# Antibody mutations at a helical, acidic site on a tetratricopeptide repeat protein

A glutamate ringed by heavy-chain side chains marks the site where the starting antibody Fv meets its target, a tetratricopeptide repeat protein from Halorhodospira sp. 9622. Every structure and effect described here is a prediction, and none rests on a binding measurement.

Target sequence: ADRHPRSAKVAHALGSIAEKRERWPEAAEHLQQALDRGSSSAQVHTQLAQVQRRLENLEAVEQHLAQALAERGDFAPARILQARIRRDAGRVDEAVELLDGVIERDPENVSA

Starting Fv: VH: QVQLLQSGAELVRPGSSVKISCKASGYTSTNFYMHWVKQRPGQGLEWIGQIFLKSGNTHYNGNFRDKATLTADKSSSTAYMHLSSLTSEDSAVYFCARSNLGIPKLEYWGQGTLVTVSA VL: DIQMTQSPASLSVSVGETVTITCRASENIRIYLIWYQQKQGKSPQLLVYATKLLQDGVPSRFSGSGSGTQYSLKINSLQSEDFGSYYCQHSHDYPWTFGAGTKLEIK

Predicted complex (target, then binder):
């Protein structure tokens, strides 16, 4: 793997393009390469979580969300996806608490 | 730096009650859970329950449903645990511990409060 | 309630050895496995969360792994400050529960 920052940035861009085109396995591969090449961020982890959700890999989704929130504790896209997982698990009051925090910081966040 | 400071040791009689406090200080908001954990001498850890400081919402371990009541004062960032109808089985160190939203982990722990129930 | 079965209950080892402590959940807890260290007379301290993420300040000789119902904490090249008790805990669903602990003693 190439640890050059430009190579990580290119992998991230390719992963984002594949994600937009709904090519989920390709997106997962490119986003993982971005992480491996040093582009670890809340954004990249959350994108990979969203892609893994489409691939129905729940454990991978949860692991990447944990990493995203370890990087940036109040990252709205990660909190929103986490809230959906908490709701699906029957932990509705935790899901509401996560979303209330997102709405307080960005009242116009429609996804919340 | 977040610190959790618990109230001092308690020596109480069977049948009485006790209220233990846990004050979060330093760098704080009210968007966090305060948890309570029991440890009898020489034994392991037992989760009692949690309270969300901002809303007061609680979840309890069923084993403590009739024993513990959790409350909070969000203006002072202080959580409380009331233990009722004390018996010798309630003699333990009680810890408070904090988790933030999103990542379920007990990141910060109080120093513990020793409760001794003695005739 | 989800039961956490931790083994071994105690372990006598020398400085420099490598140790693995295991924790089995009675049902699938996915990533929601946490490890704590407790020195005698002290509060527990967080070591690992989300199965494999190290808490800030925890030495890299600690590592967590596992999935489903089977999880491990590995300590490479033990140091004198690593002796004490270790607890696993799940945060998958209510109530949260701990394993019974592993006491790690100097041989």
């Amino acid at each position: 793997a190439d640890r050059h920052p430009r190579s990580a940035k290119v992998a991230h861009a390719l992963g984002s393009i594949a994600e937009k085109r709904e090519r989920w396995p390709e997106a997962a591969e490119h986003l993982q390469q971005a992480l491996d090449r040093g582009s670890s961020s809340a954004q990249v982890h959350t994108q990979l979580a969203q892609v893994q959700r489409r691939l129905e890999n729940l454990e991978a989704v949860e692991q990447h969300l944990a990493q995203a929130l370890a990087e940036r504790g109040d990252f709205a896209p990660a909190r929103i996806l986490q809230a959906r997982i908490r709701r699906d698990a029957g932990r509705v009051d935790e899901a509401v608490e996560l979303l209330d925090g997102v709405i307080e910081r960005d009242p116009e966040n429609v996804s919340a | 730096q977040v610190q959790l400071l618990q109230s001092g040791a308690e020596l109480v009689r069977p049948g009485s009650s006790v209220k233990i406090s846990c004050k979060a200080s330093g760098y704080t908001s009210t968007n966090f859970y305060m948890h309570w954990v029991k440890q009898r001498p020489g034994q392991g850890l037992e989760w009692i329950g949690q309270i969300f400081l901002k809303s007061g919402n609680t979840h309890y371990n069923g084993n403590f449903r009739d024993k513990a009541t959790l409350t909070a004062d969000k203006s002072s960032s202080t959580a409380y645990m009331h233990l009722s109808s004390l018996t010798s089985e309630d003699s333990a160190v009680y810890f408070c511990a904090r988790s933030n939203l999103g990542i379920p982990k007990l990141e910060y722990w109080g120093q513990g409060t020793l409760v001794t129930v003695s005739a | 309630d989800i039961q956490m079965t931790q083994s071994p209950a105690s372990l006598s080892v020398s400085v420099g050895e490598t140790v693995t402590i295991t924790c089995r959940a009675s049902e699938n807890i996915r990533i929601y496995l946490i490890w704590y260290q407790q020195k005698q007379g002290k509060s527990p301290q967080l070591l690992v969360y989300a199965t494999k993420l190290l808490q800030d300040g925890v030495p890299s000789r600690f590592s967590g792994s596992g999935s489903g119902t089977q999880y491990s904490l590995k300590i490479n090249s033990l140091q004198s400050e690593d002796f004490g008790s270790y607890y696993c805990q799940h945060s998958h669903d209510y109530p949260w529960t701990f394993g019974a602990g592993t006491k790690l003693e100097i041989k």

Numbering runs sequentially along each chain. Antibody residues are marked heavy or light, and all others belong to the target. Each mutant is built on and compared with the baseline, the best design up to that point.

## CDR-L1 and neighbouring loops

Light Arg30 to His with light Ser91 to Glu is expected to hurt. In CDR-L1, the arginine lies against Leu58 and forms a salt bridge with Glu62, whereas histidine reaches only Glu62, through packing and a hydrogen bond. Light position 91 makes no lasting target contact in either form, but glutamate adds negative charge to an antibody facing an acidic site. Either mutation could be responsible, and neither is kept.

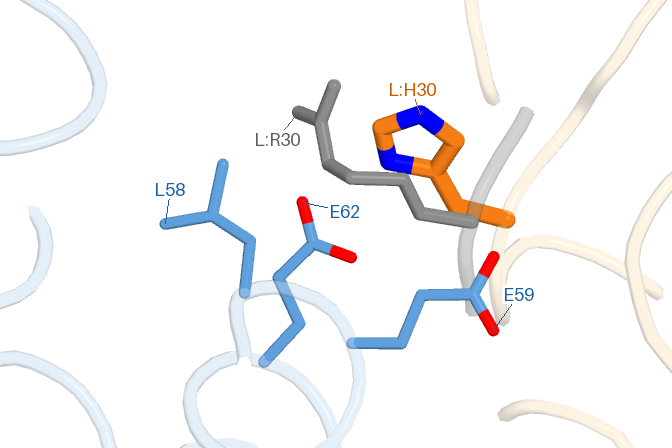
Light Arg30 to His beside Leu58, Glu59 and Glu62, with the old side chain gray, the new one orange and target residues blue. Only one of the repeated predictions is pictured each time, with dashes for its possible hydrogen bonds; the text follows the consensus of the predictions, so the two can differ.

Predicted binding is greatly reduced by heavy Leu101 to Ile, light Lys52 to Tyr and light Leu53 to His. In the baseline, the heavy leucine rests on Glu97, and the two CDR-L2 residues cover Gln63, Ala66 and Gln67. The mutant cannot be placed reliably on the target, so its contacts offer no explanation.

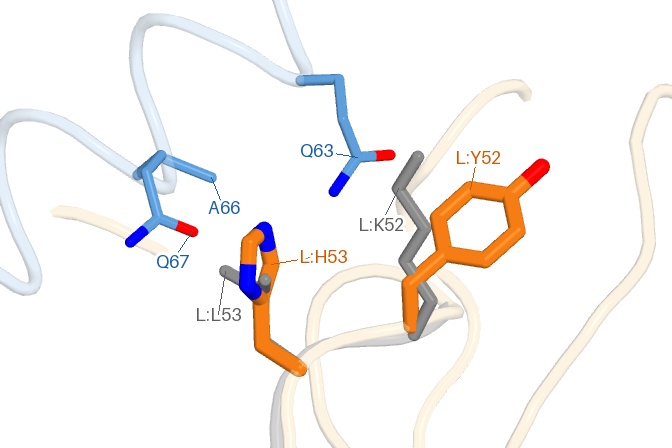
Light Leu53 to His and light Lys52 to Tyr, overlaid on the earlier design's pose near Gln63, Ala66 and Gln67.

Heavy Gly102 to Leu with light Tyr49 to Asp is expected to hurt severely. The CDR-H3 glycine hydrogen-bonds through its backbone to Gln82 and Arg86, and the framework tyrosine grazes Ala70. Such a close backbone approach may leave no room for leucine, although the mutant's placement is uncertain and the aspartate may contribute.

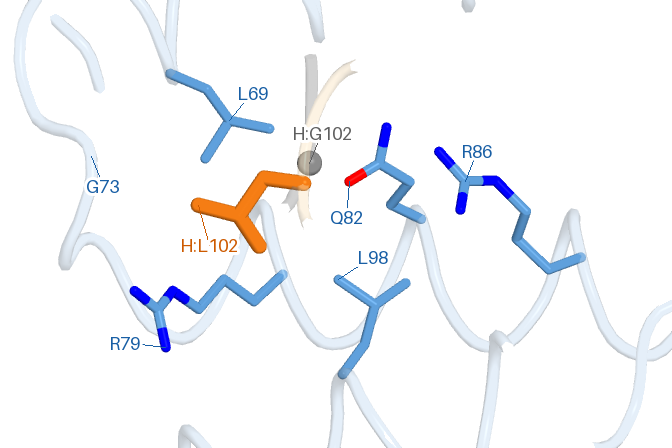
Heavy Gly102 to Leu among Leu69, Arg79, Gln82 and Arg86.

Combining heavy Tyr33 to Phe, heavy Phe52 to Ile and light Ala50 to Tyr sharply reduces predicted binding. Both original heavy-chain rings lean on Glu97, while the light alanine's backbone bonds to Gln63. Losing a ring or crowding the alanine's position could be costly, but no dependable model of the complex emerges. The starting design remains the baseline.

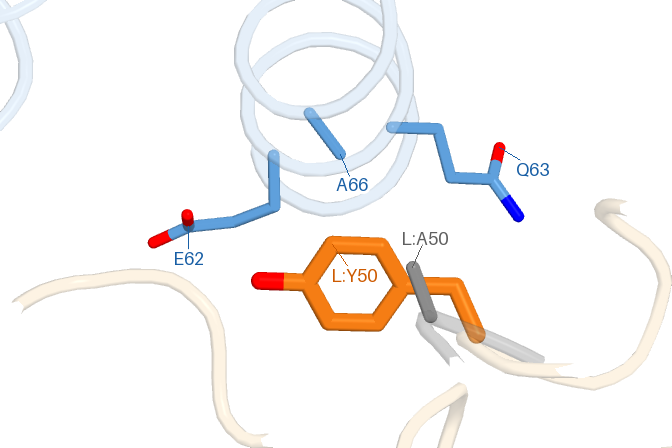
Light Ala50 to Tyr near Glu62, Gln63 and Ala66.

## The heavy-chain loops and the helix bearing Asp100

Predicted binding is improved by heavy Phe52 to Tyr with heavy Ser55 to Arg, and both are carried forward. The tyrosine keeps the ring against Glu97 and adds a hydrogen bond to Asp100. The arginine replaces a serine that only brushes Glu97 and forms a salt bridge with Asp100, which heavy Asn31 and heavy Lys54 now also engage. Gathering donors and positive charge around this carboxylate apparently outweighs the light-chain contacts lost at Leu58, Arg91 and Glu94.

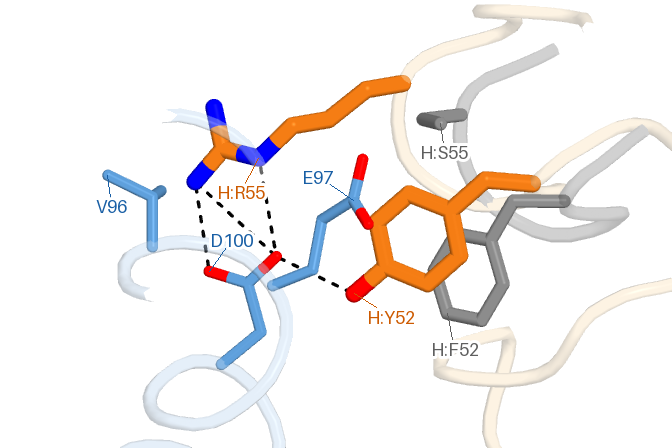
Heavy Phe52 to Tyr and heavy Ser55 to Arg with Val96, Glu97 and Asp100.

Heavy Ser29 to Val with heavy Ile103 to Trp leaves predicted binding essentially unchanged and is not adopted. Valine gives up the serine's hydrogen bond to Glu104. Tryptophan covers Glu62, Leu65 and Ala66, where isoleucine covers Ala66 and Leu69. The effects may cancel, or both may be small.

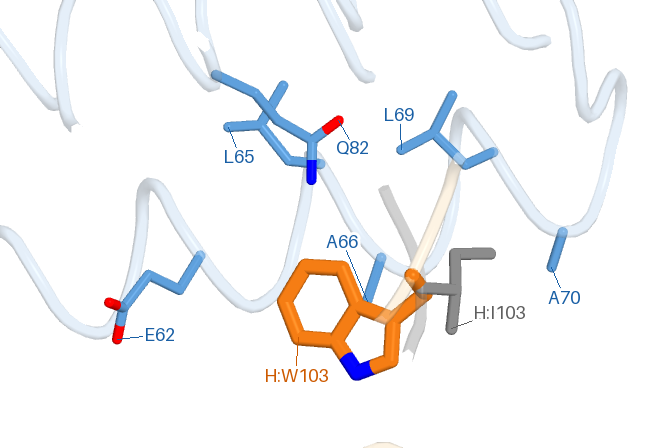
Heavy Ile103 to Trp near Glu62, Leu65, Ala66 and Leu69.

Heavy Asn31 to His with light Arg30 to Leu is expected to help, giving a new baseline. Histidine lies against both Asp100 and Glu104, where asparagine touches the first and hydrogen-bonds to the second. Leucine forfeits the Glu62 salt bridge and only skims the surface, while the backbone of light Gly68 gains a bond to Glu59. That salt bridge therefore seems dispensable, though neither mutation can be credited alone.

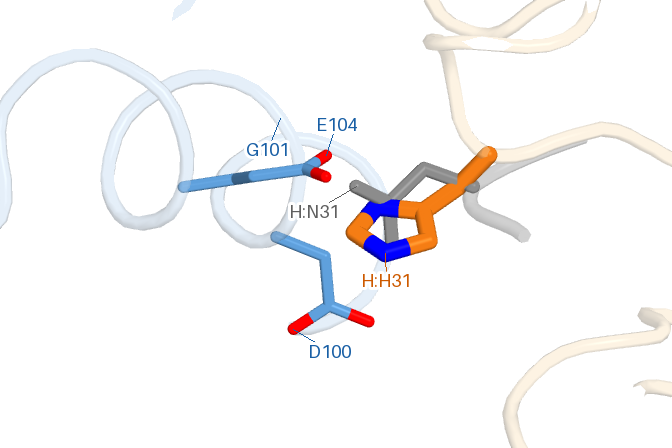
Heavy Asn31 to His beside Asp100, Gly101 and Glu104.

Little difference is expected from heavy Tyr33 to Phe with heavy Leu101 to Ala, so the baseline stands. Phenylalanine stays against Glu97 without the hydrogen bond. Alanine retains the backbone bond to Arg79 and touches Leu98 instead of Glu97. Nearby, heavy Arg55 gains contact with Val96 and heavy Lys54 loses its Asp100 salt bridge. Neither the hydroxyl nor the leucine's bulk appears essential.

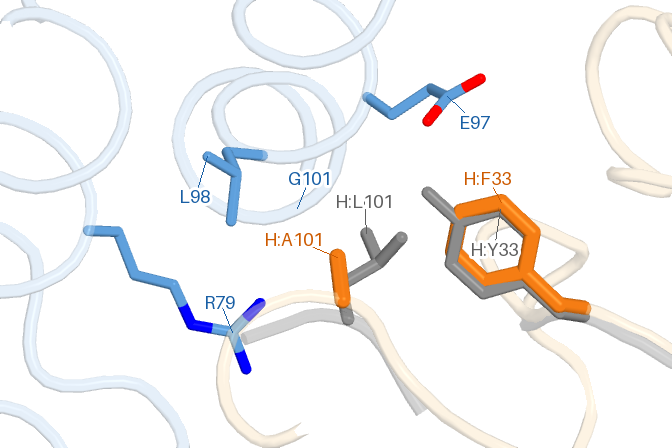
Heavy Leu101 to Ala and heavy Tyr33 to Phe with Arg79, Glu97 and Leu98.

With heavy Tyr52 to Phe and light Tyr49 to Asn, predicted binding is reduced. The reversion removes the hydrogen bond to Asp100, and heavy Lys54 also lets go of that residue. Asparagine loses the faint contact with Ala70. This fits a role for the Asp100 network without isolating it, and both mutations are dropped.

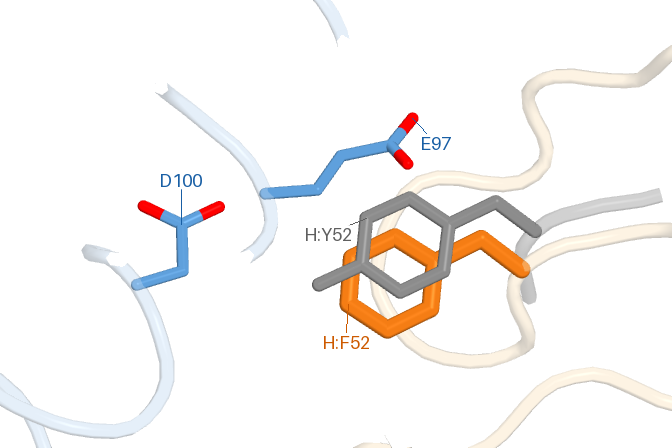
Heavy Tyr52 to Phe next to Glu97 and Asp100.

## The light chain and the helix bearing Glu62

Light Ile31 to Tyr with light Tyr32 to Asn is expected to hurt. Both original side chains press on Glu62, the tyrosine also donating a hydrogen bond. The new tyrosine keeps only Glu59 and Gln63, and the short asparagine scarcely reaches Glu62. Light Ala50 and light Lys52 also lose their hold on Gln63, suggesting a poorer fit along this helix.

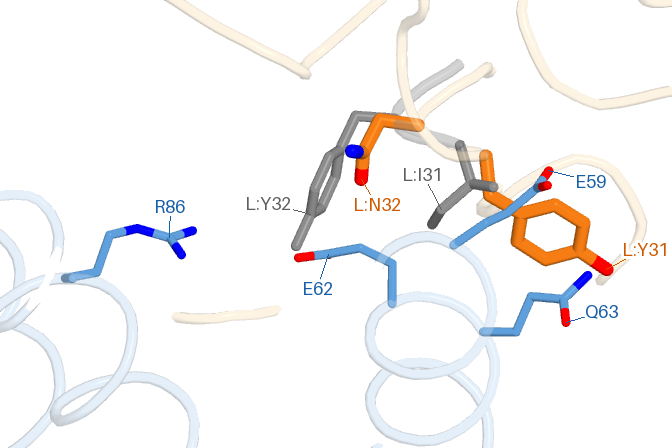
Light Ile31 to Tyr and light Tyr32 to Asn near Glu59, Glu62 and Gln63.

A large reduction in predicted binding follows light Ile31 to Lys with light Asp93 to Ser. Lysine loses the isoleucine's contact with Glu62 and forms no salt bridge despite its acidic neighbours. In CDR-L3, neutral serine abolishes the aspartate's salt bridge to Arg91. Both losses plausibly contribute.

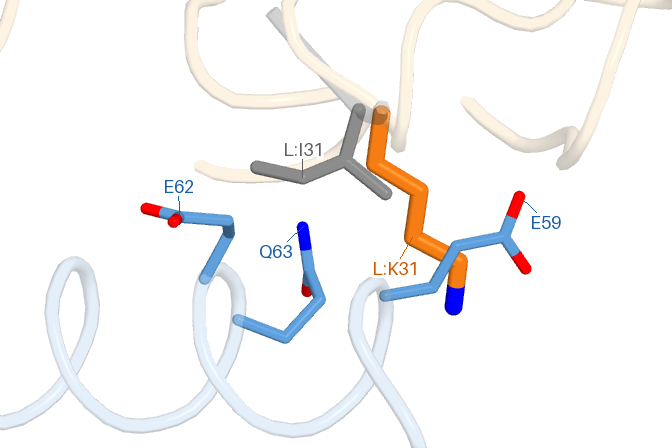
Light Ile31 to Lys beside Glu59, Glu62 and Gln63.

Heavy Thr30 to Ser, light Ala50 to Leu and light Asp93 to Glu together reduce predicted binding, leaving the baseline as it is. The heavy position has no stable target contact before or after. Leucine keeps the backbone bond to Gln63 and adds packing there, but other light-chain contacts with Glu59, Glu62 and Ala66 disappear, perhaps displaced by its bulk. Glutamate preserves the charge yet loses the Arg91 salt bridge, which suggests that side-chain length matters.

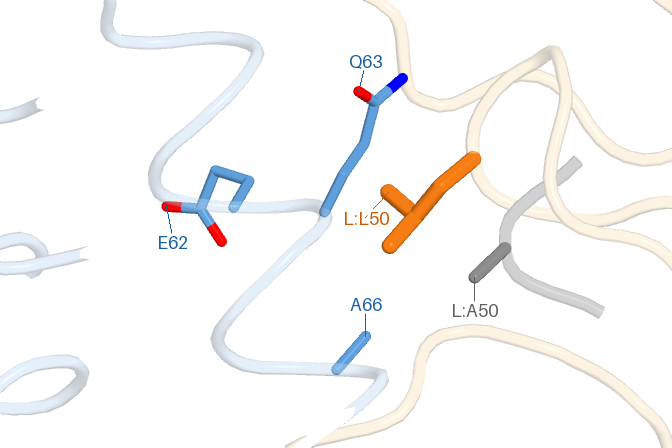
Light Ala50 to Leu with Glu62, Gln63 and Ala66.

Heavy Lys54 to Arg, light Tyr32 to Phe and light Tyr49 to Trp together improve predicted binding, and all enter the baseline. Arginine stays against Asp100 but moves the salt bridge to Glu104, while heavy Tyr52 adds packing on Asp100. Phenylalanine covers Glu62 without a hydrogen bond, so the ring seems to matter more than the hydroxyl. Tryptophan turns a glancing contact with Ala70 into packing across Ala66 and Ala70, whose small methyl groups plausibly suit a broad ring. The individual contributions are unresolved.

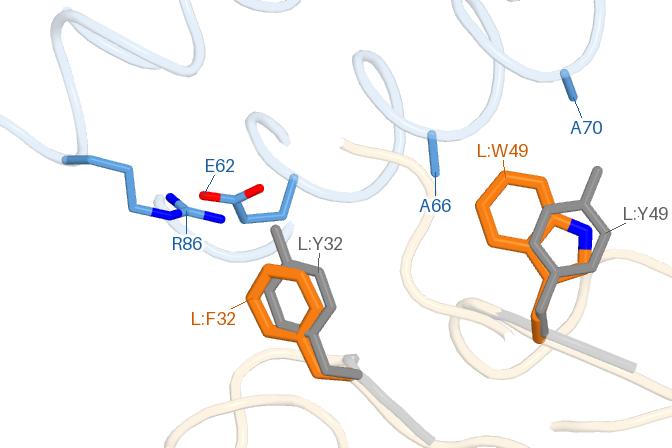
Light Tyr32 to Phe and light Tyr49 to Trp with Glu62, Ala66 and Ala70.

## The rim at Glu59, Glu94 and Glu104

Predicted binding is much reduced by light Leu30 to Asp with light Tyr94 to Asn. Aspartate replaces a neutral, loosely touching side chain with a negative charge near Glu59, probably causing repulsion. Asparagine loses the tyrosine's marginal contact with Glu94, and heavy Tyr33 no longer packs against Glu97. Neither mutation is retained.

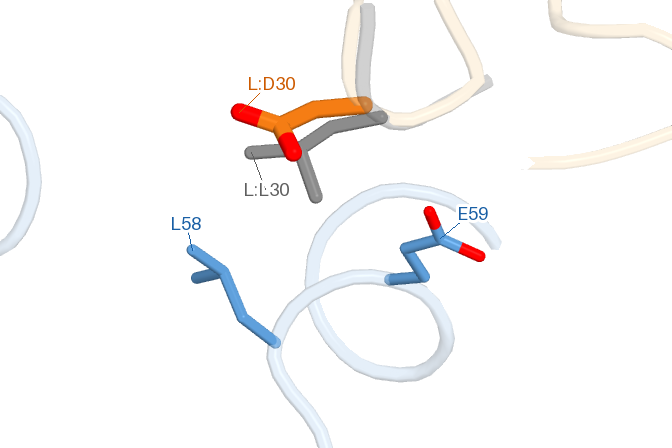
Light Leu30 to Asp near Leu58 and Glu59.

Heavy Arg54 to Leu with light Tyr94 to Trp is expected to be roughly neutral and is not carried forward. Leucine still touches Asp100, but Glu104 loses both the salt bridge and its hydrogen bond from heavy His31. The larger tryptophan settles onto Glu94, which may compensate.

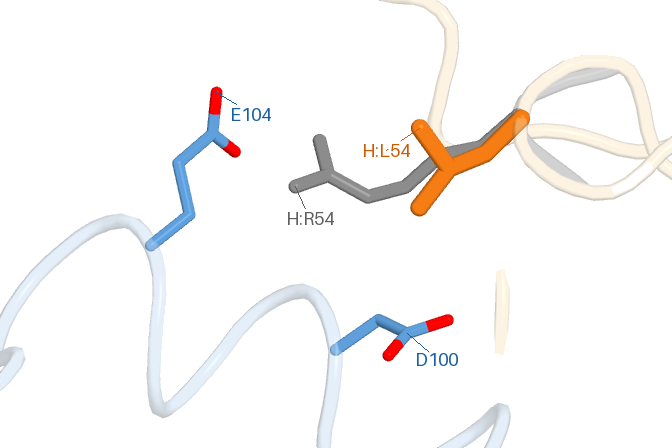
Heavy Arg54 to Leu beside Asp100 and Glu104.

Heavy Leu101 to Tyr, light Asn28 to Asp and light Tyr94 to Asn are together expected to hurt. The new tyrosine keeps the backbone bond to Arg79 but shifts its packing from Glu97 to Arg79 and Gly101, and heavy Tyr52 loses packing on Asp100. The weak Glu94 contact vanishes, and aspartate again puts negative charge near Glu59. Repulsion is a reasonable inference, although both mutants that show it also carry light Asn94.

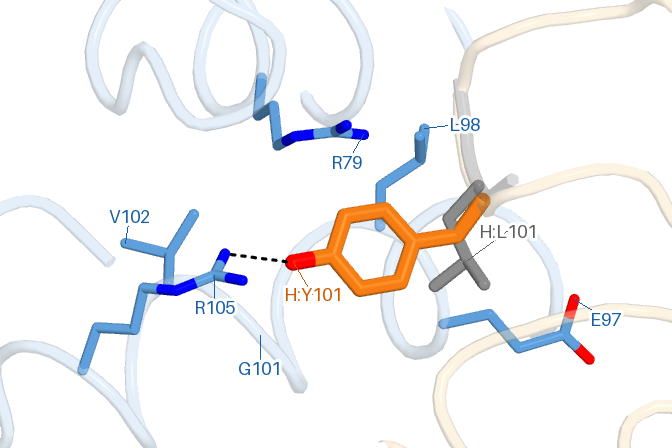
Heavy Leu101 to Tyr among Arg79, Glu97, Leu98 and Gly101.

## The whole interface

The best design carries heavy His31, Tyr52, Arg54 and Arg55 with light Leu30, Phe32 and Trp49. Its predicted binding is greatly improved over the start, and its interface is modelled with confidence.

Final Fv: VH: QVQLLQSGAELVRPGSSVKISCKASGYTSTHFYMHWVKQRPGQGLEWIGQIYLRRGNTHYNGNFRDKATLTADKSSSTAYMHLSSLTSEDSAVYFCARSNLGIPKLEYWGQGTLVTVSA VL: DIQMTQSPASLSVSVGETVTITCRASENILIFLIWYQQKQGKSPQLLVWATKLLQDGVPSRFSGSGSGTQYSLKINSLQSEDFGSYYCQHSHDYPWTFGAGTKLEIK

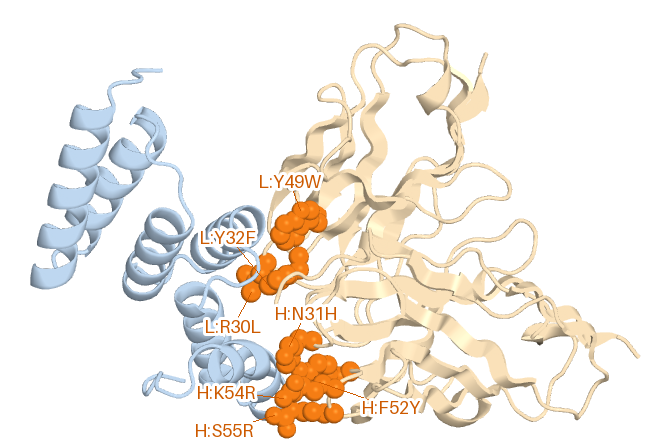
The final complex, with the target pale blue, the antibody pale orange and side chains that differ from the start as orange spheres.

The predictions favor hydrogen-bond donors and positive charge facing Glu97, Asp100 and Glu104: tyrosine at heavy 52, arginines at heavy 54 and 55, and histidine at heavy 31, supported by an aromatic ring at heavy 33. CDR-H3 holds Arg79 and Gln82 through its backbone, and glycine appears the safer choice at heavy 102.

On the light chain, they favor mainly nonpolar side chains of fitting shape: isoleucine at 31 and a ring at 32 against Glu62, tryptophan at 49 over Ala66 and Ala70, and a small residue at 50. Aspartate at light 93 supplies the charge partner for Arg91. They disfavor acidic side chains near Glu59, added bulk at close backbone contacts, and changes that loosen the Asp100 network. Because the mutations come in groups, each preference for a single position remains an inference.